# A minibinder against a bacterial SseB domain protein

The surface that this binder covered, on a bacterial SseB N-terminal domain-containing protein, comprised an exposed β-strand edge, a neighboring loop and parts of nearby helices.

Target sequence: MSNEANFDALVKETIANDGKSGDLTALDNLYGQVLALPTWHFIARGEFPDVRPYVASHPNYAEGKPMIRAFTDLDRLQRFVKENKLDDANGSHMVVSIPTESIIDYLEQFTSQGVHGIWFNSDTVSDGFFVPLTQLRTIKNRLLHIGWKQP

Starting binder sequence: EIEIISKDKKKGILTVRFRGKDIKIPLQILNFPPGTRLSIKVGDRWIEVLRVLDSNSIRIRVR

Folding the sequences together gives this model.
């Protein structure tokens, strides 16, 4: 049985270290753990089977720019769906789960479509985190370069 | 049960057979990486309804 990362704790550690120039340990751990997940989960919008990940804006974050809403687990995704009334009249909704090893190549297409970034775990605004799409490959390359290992 | 009958990359169309009928769907579903799963939440259950197997094939589950 694998141990699952506590992303709320990882985000809080990043916030606690905010303002410490040059110390990237908390950010490296946060990004490393999300990249170590087997899949990322997205709310699927559209008509089956022609679906796309859900994109939305929040006026108080990322200058209101459109962000893909991603989730580290399905419970968080379901809370977001219910809180934002994204399910249908029967209470059903669709999810697309994408393997992490290929996710950056997939997501790069959205930059040309006006999508600024990806926002993980926005079911809890204060405990979520987001990153510009243009930074994802740089982050992955950094983690590989420093030899980051899942603890 | 759904089966893939043909794929036409030139026209961007998949043809699948569903309940004895051939249905044309956009190949855009194959823009998802291999291993991508599409699931539906029904009540307390998650039902996987589609999986991308590789750049040229998908599996669709219909009860």
């Amino acid at each position: 049985m694998s141990n699952e990362a506590n992303f709320d704790a990882l985000v809080k550690e990043t916030i606690a270290n905010d303002g410490k120039s040059g110390d990237l340990t908390a950010l490296d751990n946060l990004y490393g753990q999300v990249l170590a997940l087997p899949t990322w989960h997205f709310i699927a919008r559209g008509e089956f089977p022609d679906v796309r990940p859900y994109v939305a804006s929040h006026p108080n974050y990322a200058e209101g720019k459109p962000m893909i809403r991603a989730f580290t687990d399905l419970d968080r995704l379901q809370r977001f769906v219910k809180e934002n009334k994204l399910d249908d009249a029967n209470g059903s909704h669709m999810v697309v789960s994408i393997p992490t090893e290929s996710i950056i190549d997939y997501l790069e297409q959205f930059t040309s479509q006006g999508v600024h970034g990806i926002w993980f775990n926005s079911d809890t605004v204060s405990d979520g985190f987001f990153v510009p799409l243009t930074q994802l490959r740089t982050i992955k390359n950094r983690l590989l370069h420093i030899g980051w290992k899942q603890p | 049960e759904i089966e893939i009958i043909s794929k036409d990359k030139k026209k961007g169309i998949l043809t699948v057979r569903f309940r004895g009928k051939d249905i044309k769907i956009p190949l855009q579903i194959l823009n998802f990486p291999p291993g991508t799963r599409l699931s539906i939440k029904v009540g307390d259950r998650w039902i996987e309804v589609l999986r991308v197997l590789d750049s040229n094939s998908i599996r669709i589950r219909v009860r």

In the starting design, the binder's fourth strand paired with target His93, Val95 and Ser97. Binder Phe32 and Pro33 lay in a hydrophobic patch around target Ile98 and Tyr106, while binder Trp46 rested against target Leu74, His93 and Val95. All structures and outcomes here were computed predictions, not measurements, and real binding may differ.

Each design carried substitutions in the binder and was compared with the current lead, the best design up to that point, which at first was the starting sequence.

## The paired strands

Ser39 to Asp performed about as well as the current lead in silico. Either residue made a backbone hydrogen bond with target Val95, an interaction that needs no particular side chain. Binder Lys41 lost its backbone hydrogen bond to target Ser92, and binder Trp46 its contact with target His93, at no evident cost.

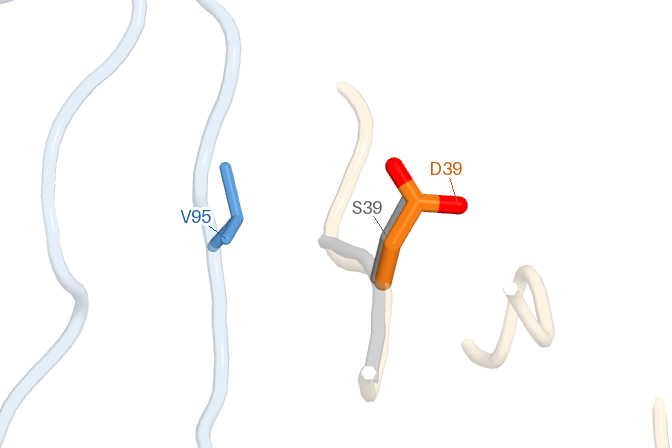
Ser39 to Asp beside target Val95, with the old side chain gray, the new one orange and target residues blue. Dashes in these pictures mark polar contacts in a single prediction; the discussion ignores those that don't recur across predictions.

Ser39 to Asn also left performance essentially unchanged. The bond with target Val95 persisted, and binder Gln28 gained a hydrogen bond to target Asp50. Position 39 thus seemed to accept small polar residues, charged or neutral.

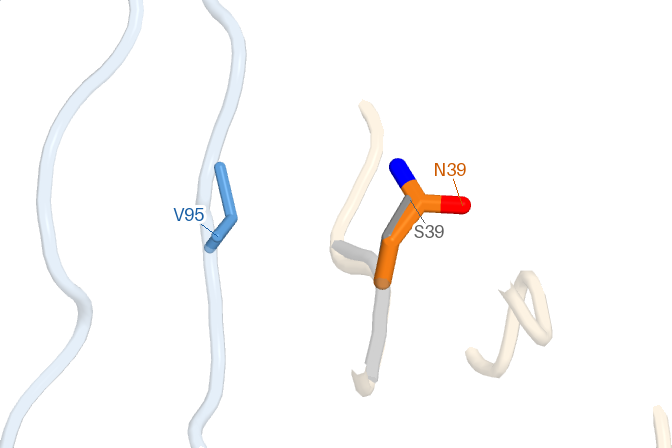
Ser39 to Asn beside target Val95.

Lys41 to Arg with Val42 to Ala came out level with the current lead. Arginine, long and positive like lysine, preserved the bonds to target Ser92 and His93 and also reached target Gln78. Alanine, like valine before it, only grazed target Ser92.

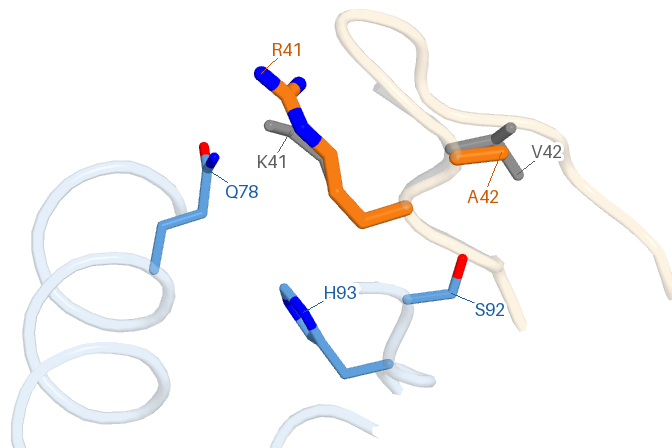
Lys41 to Arg and Val42 to Ala, with target Gln78, Ser92 and His93.

Arg37 to His made no appreciable difference. Histidine kept the backbone bond with target Ser97 and also leaned against that residue, while binder Lys41 lost its bond to target Ser92. None of these substitutions was carried forward.

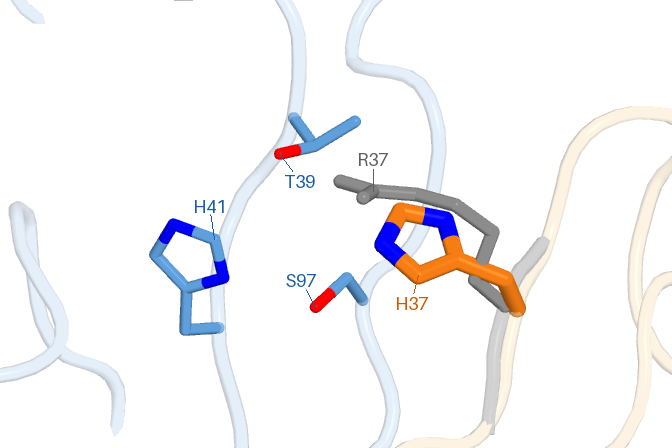
Arg37 to His near target Thr39, His41 and Ser97.

## The binder's loop and the flanks of the paired strands

Asn31 to Leu with Val49 to Thr underperformed the current lead by a wide margin in silico. Asn31 had only brushed target Tyr106, whereas Val49 had rested against target Phe48. Threonine puts a hydroxyl in place of a methyl, which may suit an aromatic neighbor less well. However, the binder could no longer be placed reliably on the target, so there were no new contacts to interpret, and either substitution could have been responsible.

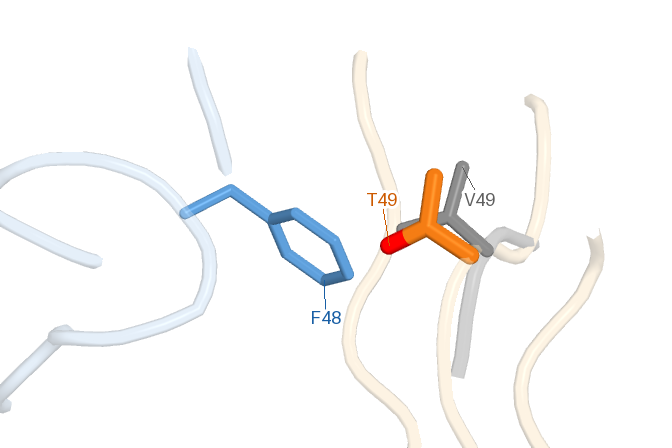
Val49 to Thr, with target Phe48.

Asn31 to Gly with Arg37 to Glu underperformed as well. Glycine remained at the fringe of target Tyr106, and glutamate kept the backbone bond with target Ser97. Binder Ile29, Phe32 and Leu38 lost contacts along the target loop from Phe48 to Val51, where binder Ile13 and Pro26 gained some. A more flexible loop or the reversed charge might have mattered, but the contacts did not distinguish them.

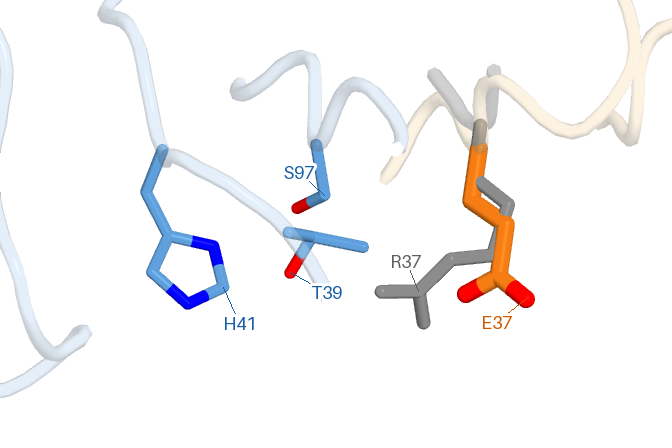
Arg37 to Glu near target Thr39, His41 and Ser97.

The design combining Lys41 to Ile and Val49 to Thr underperformed the current lead. Isoleucine kept the pairing with target His93 and touched target Val95, but lost the bond to target Ser92. Threonine made no lasting contact where valine had met target Phe48. Both substitutions changed the polarity of an interface position, and their effects could not be separated here.

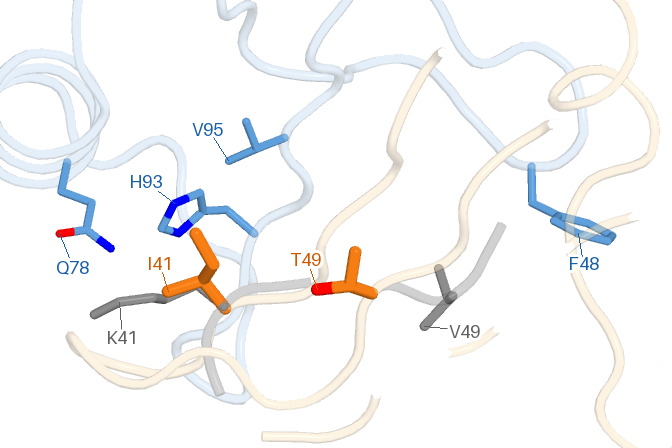
Lys41 to Ile and Val49 to Thr, with target Phe48, Gln78, His93 and Val95.

With Pro26 to Glu and Phe32 to Val, the binder underperformed in silico. Phenylalanine had spanned target Val51, Val96, Ile98 and Tyr106, whereas the much shorter valine scarcely reached Tyr106. Binder position 26 moved from target Asp50 to Phe48. Emptying the hydrophobic patch was a plausible cause, although the glutamate could have contributed.

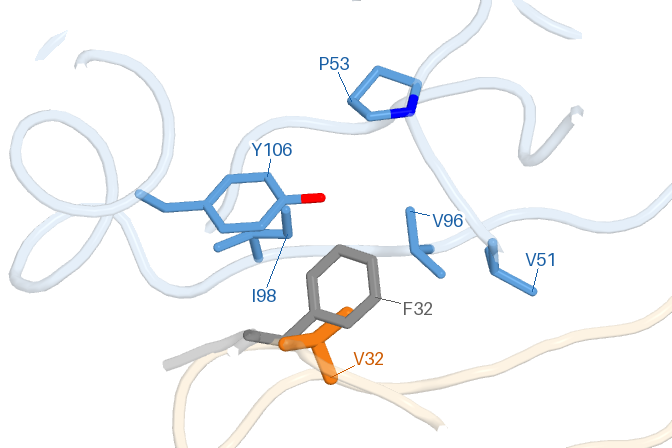
Phe32 to Val, with target Val51, Pro53, Val96, Ile98 and Tyr106.

Ile25 to Met with Lys41 to His matched the current lead without displacing it. Methionine settled against target Pro49, which isoleucine had hardly touched. Histidine kept the pairing with target His93 and, while losing the bond to target Ser92, made one to target Gln78.

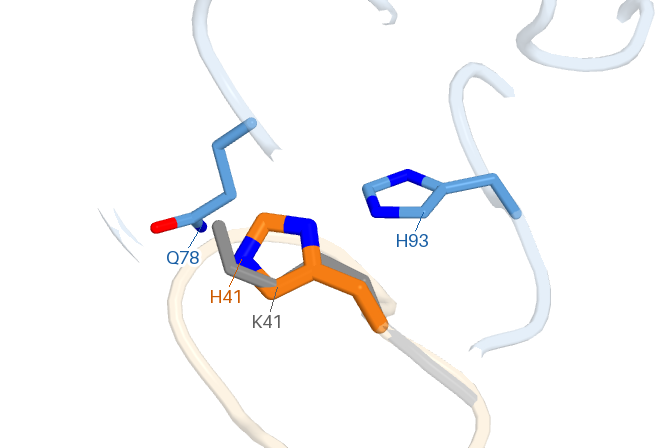
Lys41 to His beside target Gln78 and His93.

Lys41 to Ile on its own underperformed in silico. Isoleucine contacted target Gln78, His93 and Val95, and the binder shifted along the target loop, with its Pro26 gaining contacts as its Ile29 and Leu38 lost some. The bond to target Ser92 disappeared, but that had been harmless in earlier designs. Since lysine, arginine and histidine were all tolerated, the likelier inference was that this polar neighborhood suited a hydrogen-bonding side chain better than a branched hydrocarbon.

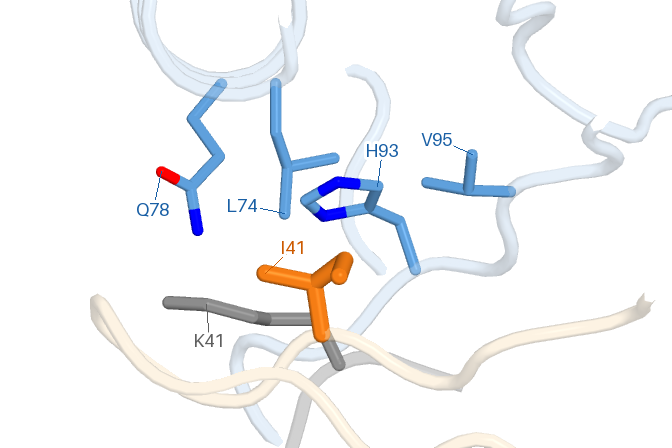
Lys41 to Ile among target Leu74, Gln78, His93 and Val95.

Phe32 to Tyr together with Lys41 to Ile also underperformed. Tyrosine retained contact with target Val96, Ile98 and Tyr106, adding a hydrogen bond to the last but losing target Val51. Isoleucine again lay against target His93 and Val95. Because it had been detrimental alone, this design said little about the tyrosine.

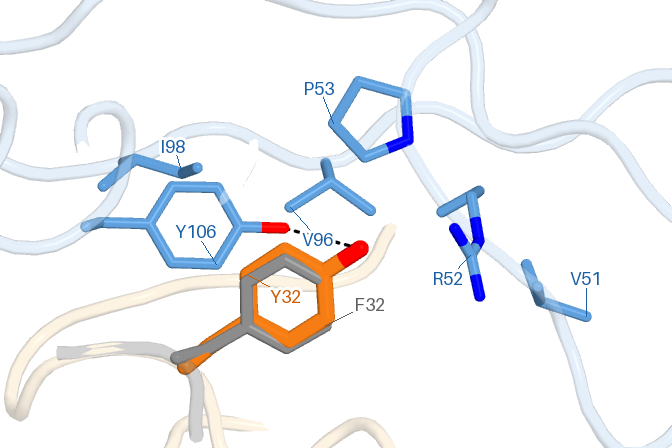
Phe32 to Tyr, with target Val51, Arg52, Pro53, Val96, Ile98 and Tyr106.

Val42 to Ile had no clear effect. The larger side chain still only skimmed target Ser92, as expected of a peripheral position, and binder Ile29 lost touch with target Pro49.

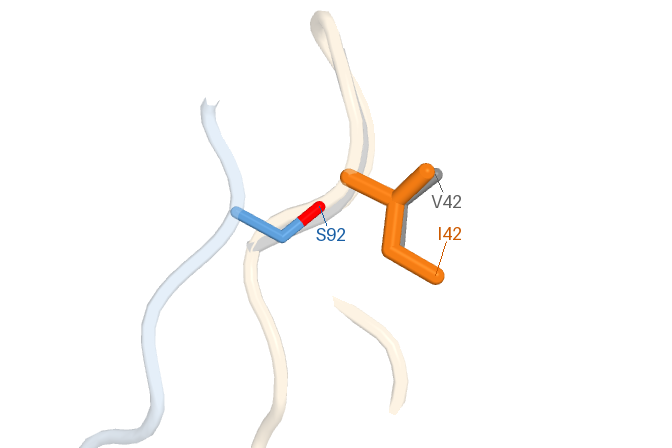
Val42 to Ile near target Ser92.

Pro26 to Ile with Val42 to Thr performed on a par with the current lead. Isoleucine exchanged proline's contact with target Asp50 for hydrophobic ones with target Val51 and Met94, and threonine hydrogen-bonded to target Ser92. Binder Ile29 and Leu38 lost target loop contacts, which perhaps offset these gains. The starting sequence remained the current lead.

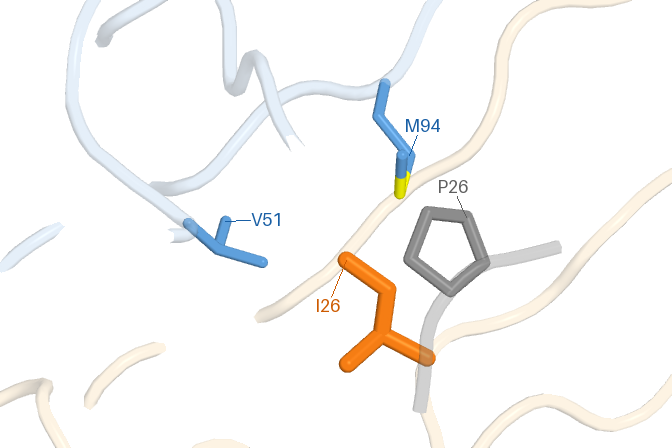
Pro26 to Ile beside target Val51 and Met94, with the old binder laid onto the new pose.

## The binder's loop and the hydrophobic patch

Pro34 to Arg outperformed the current lead by a large margin in silico and took its place. Neither side chain did more than graze target Pro99, so direct contact did not explain the gain. Elsewhere, binder Lys21, Asp22 and Ile23 engaged target Asn90, while binder Ile29 and Leu38 lost contacts with the target loop. Removing proline's backbone constraint may have let the binder seat differently, although similar contact changes had occurred without benefit.

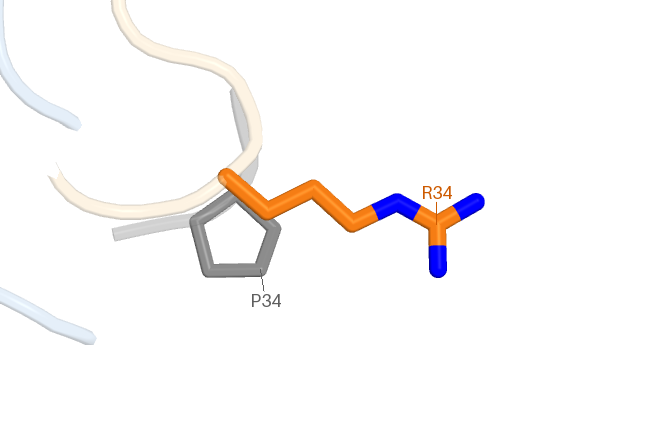
Pro34 to Arg, with no target residue close enough to be drawn.

Phe32 to Leu, made on the Arg34 design, roughly tied with it and was not kept. Phenylalanine had by now extended to target Arg52 and Pro53. Leucine gave up those and target Ile98 but held target Val51, Val96 and Tyr106, while binder Asn31 gained contact with target Asp50. A sufficiently large aliphatic side chain could apparently replace the ring.

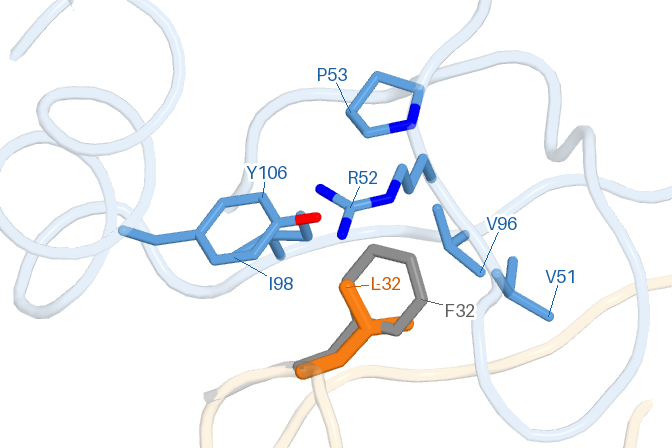
Phe32 to Leu, with target Val51, Arg52, Pro53, Val96, Ile98 and Tyr106.

Gln28 to Asp with Phe32 to Tyr outperformed the current lead in silico, and both were kept. Tyrosine preserved most of phenylalanine's contacts and added a hydrogen bond to the backbone of target Val51. Aspartate made no persistent contact where glutamine had touched target Phe48, which binder Lys24 now reached, and binder Asn31 hydrogen-bonded to target Asp50. A ring that both filled the patch and bonded at its rim offered a reasonable explanation, but neither substitution was tested alone.

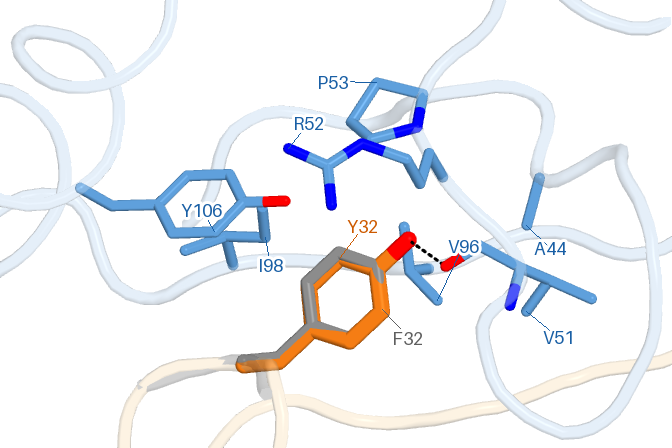
Phe32 to Tyr, with target Ala44, Val51, Arg52, Pro53, Val96, Ile98 and Tyr106.

## The complete interface

The best design overall carried Gln28 to Asp, Phe32 to Tyr and Pro34 to Arg. It far outperformed the starting binder in silico, with a confidently predicted interface.

Final binder sequence: EIEIISKDKKKGILTVRFRGKDIKIPLDILNYPRGTRLSIKVGDRWIEVLRVLDSNSIRIRVR

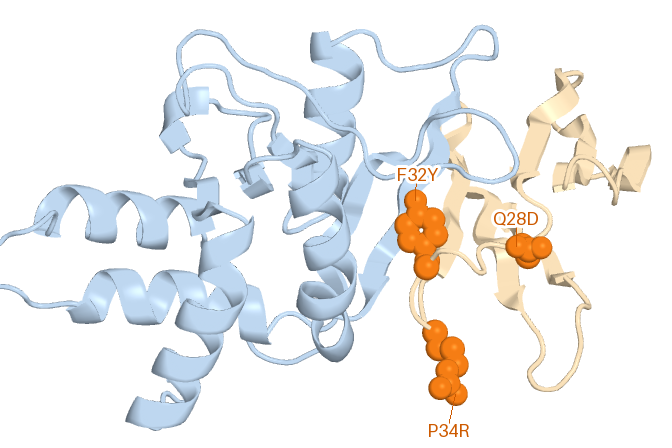
The final complex, with the target pale blue, the binder pale orange and side chains that differ from the start as orange spheres.

The predictions favored a binder whose positions 37, 39 and 41 paired through their backbone with target Ser97, Val95 and His93. Small polar side chains served at 39, arginine or histidine at 37, and several kinds at 42. Position 41 favored lysine, arginine or histidine near target Gln78, with isoleucine best avoided.

The patch formed by target Val51, Val96, Ile98 and Tyr106 favored a large, mostly hydrophobic residue at binder position 32: phenylalanine, leucine or, in the best design, tyrosine accompanied by Asp28. Arginine was strongly preferred to proline at binder position 34, despite making almost no contact. Binder Pro33 and Trp46 supplied further packing but were never varied, while binder residues 21 to 23 met target Asn90, and binder Ile13, Lys24 and Pro26 covered target Phe48.

The predictions also argued for caution over replacing binder Asn31, which ultimately bonded to target Asp50 and Val51, and over glutamate at 26 or 37, valine at 32 and threonine at 49, although each of these substitutions underperformed only in combination with another.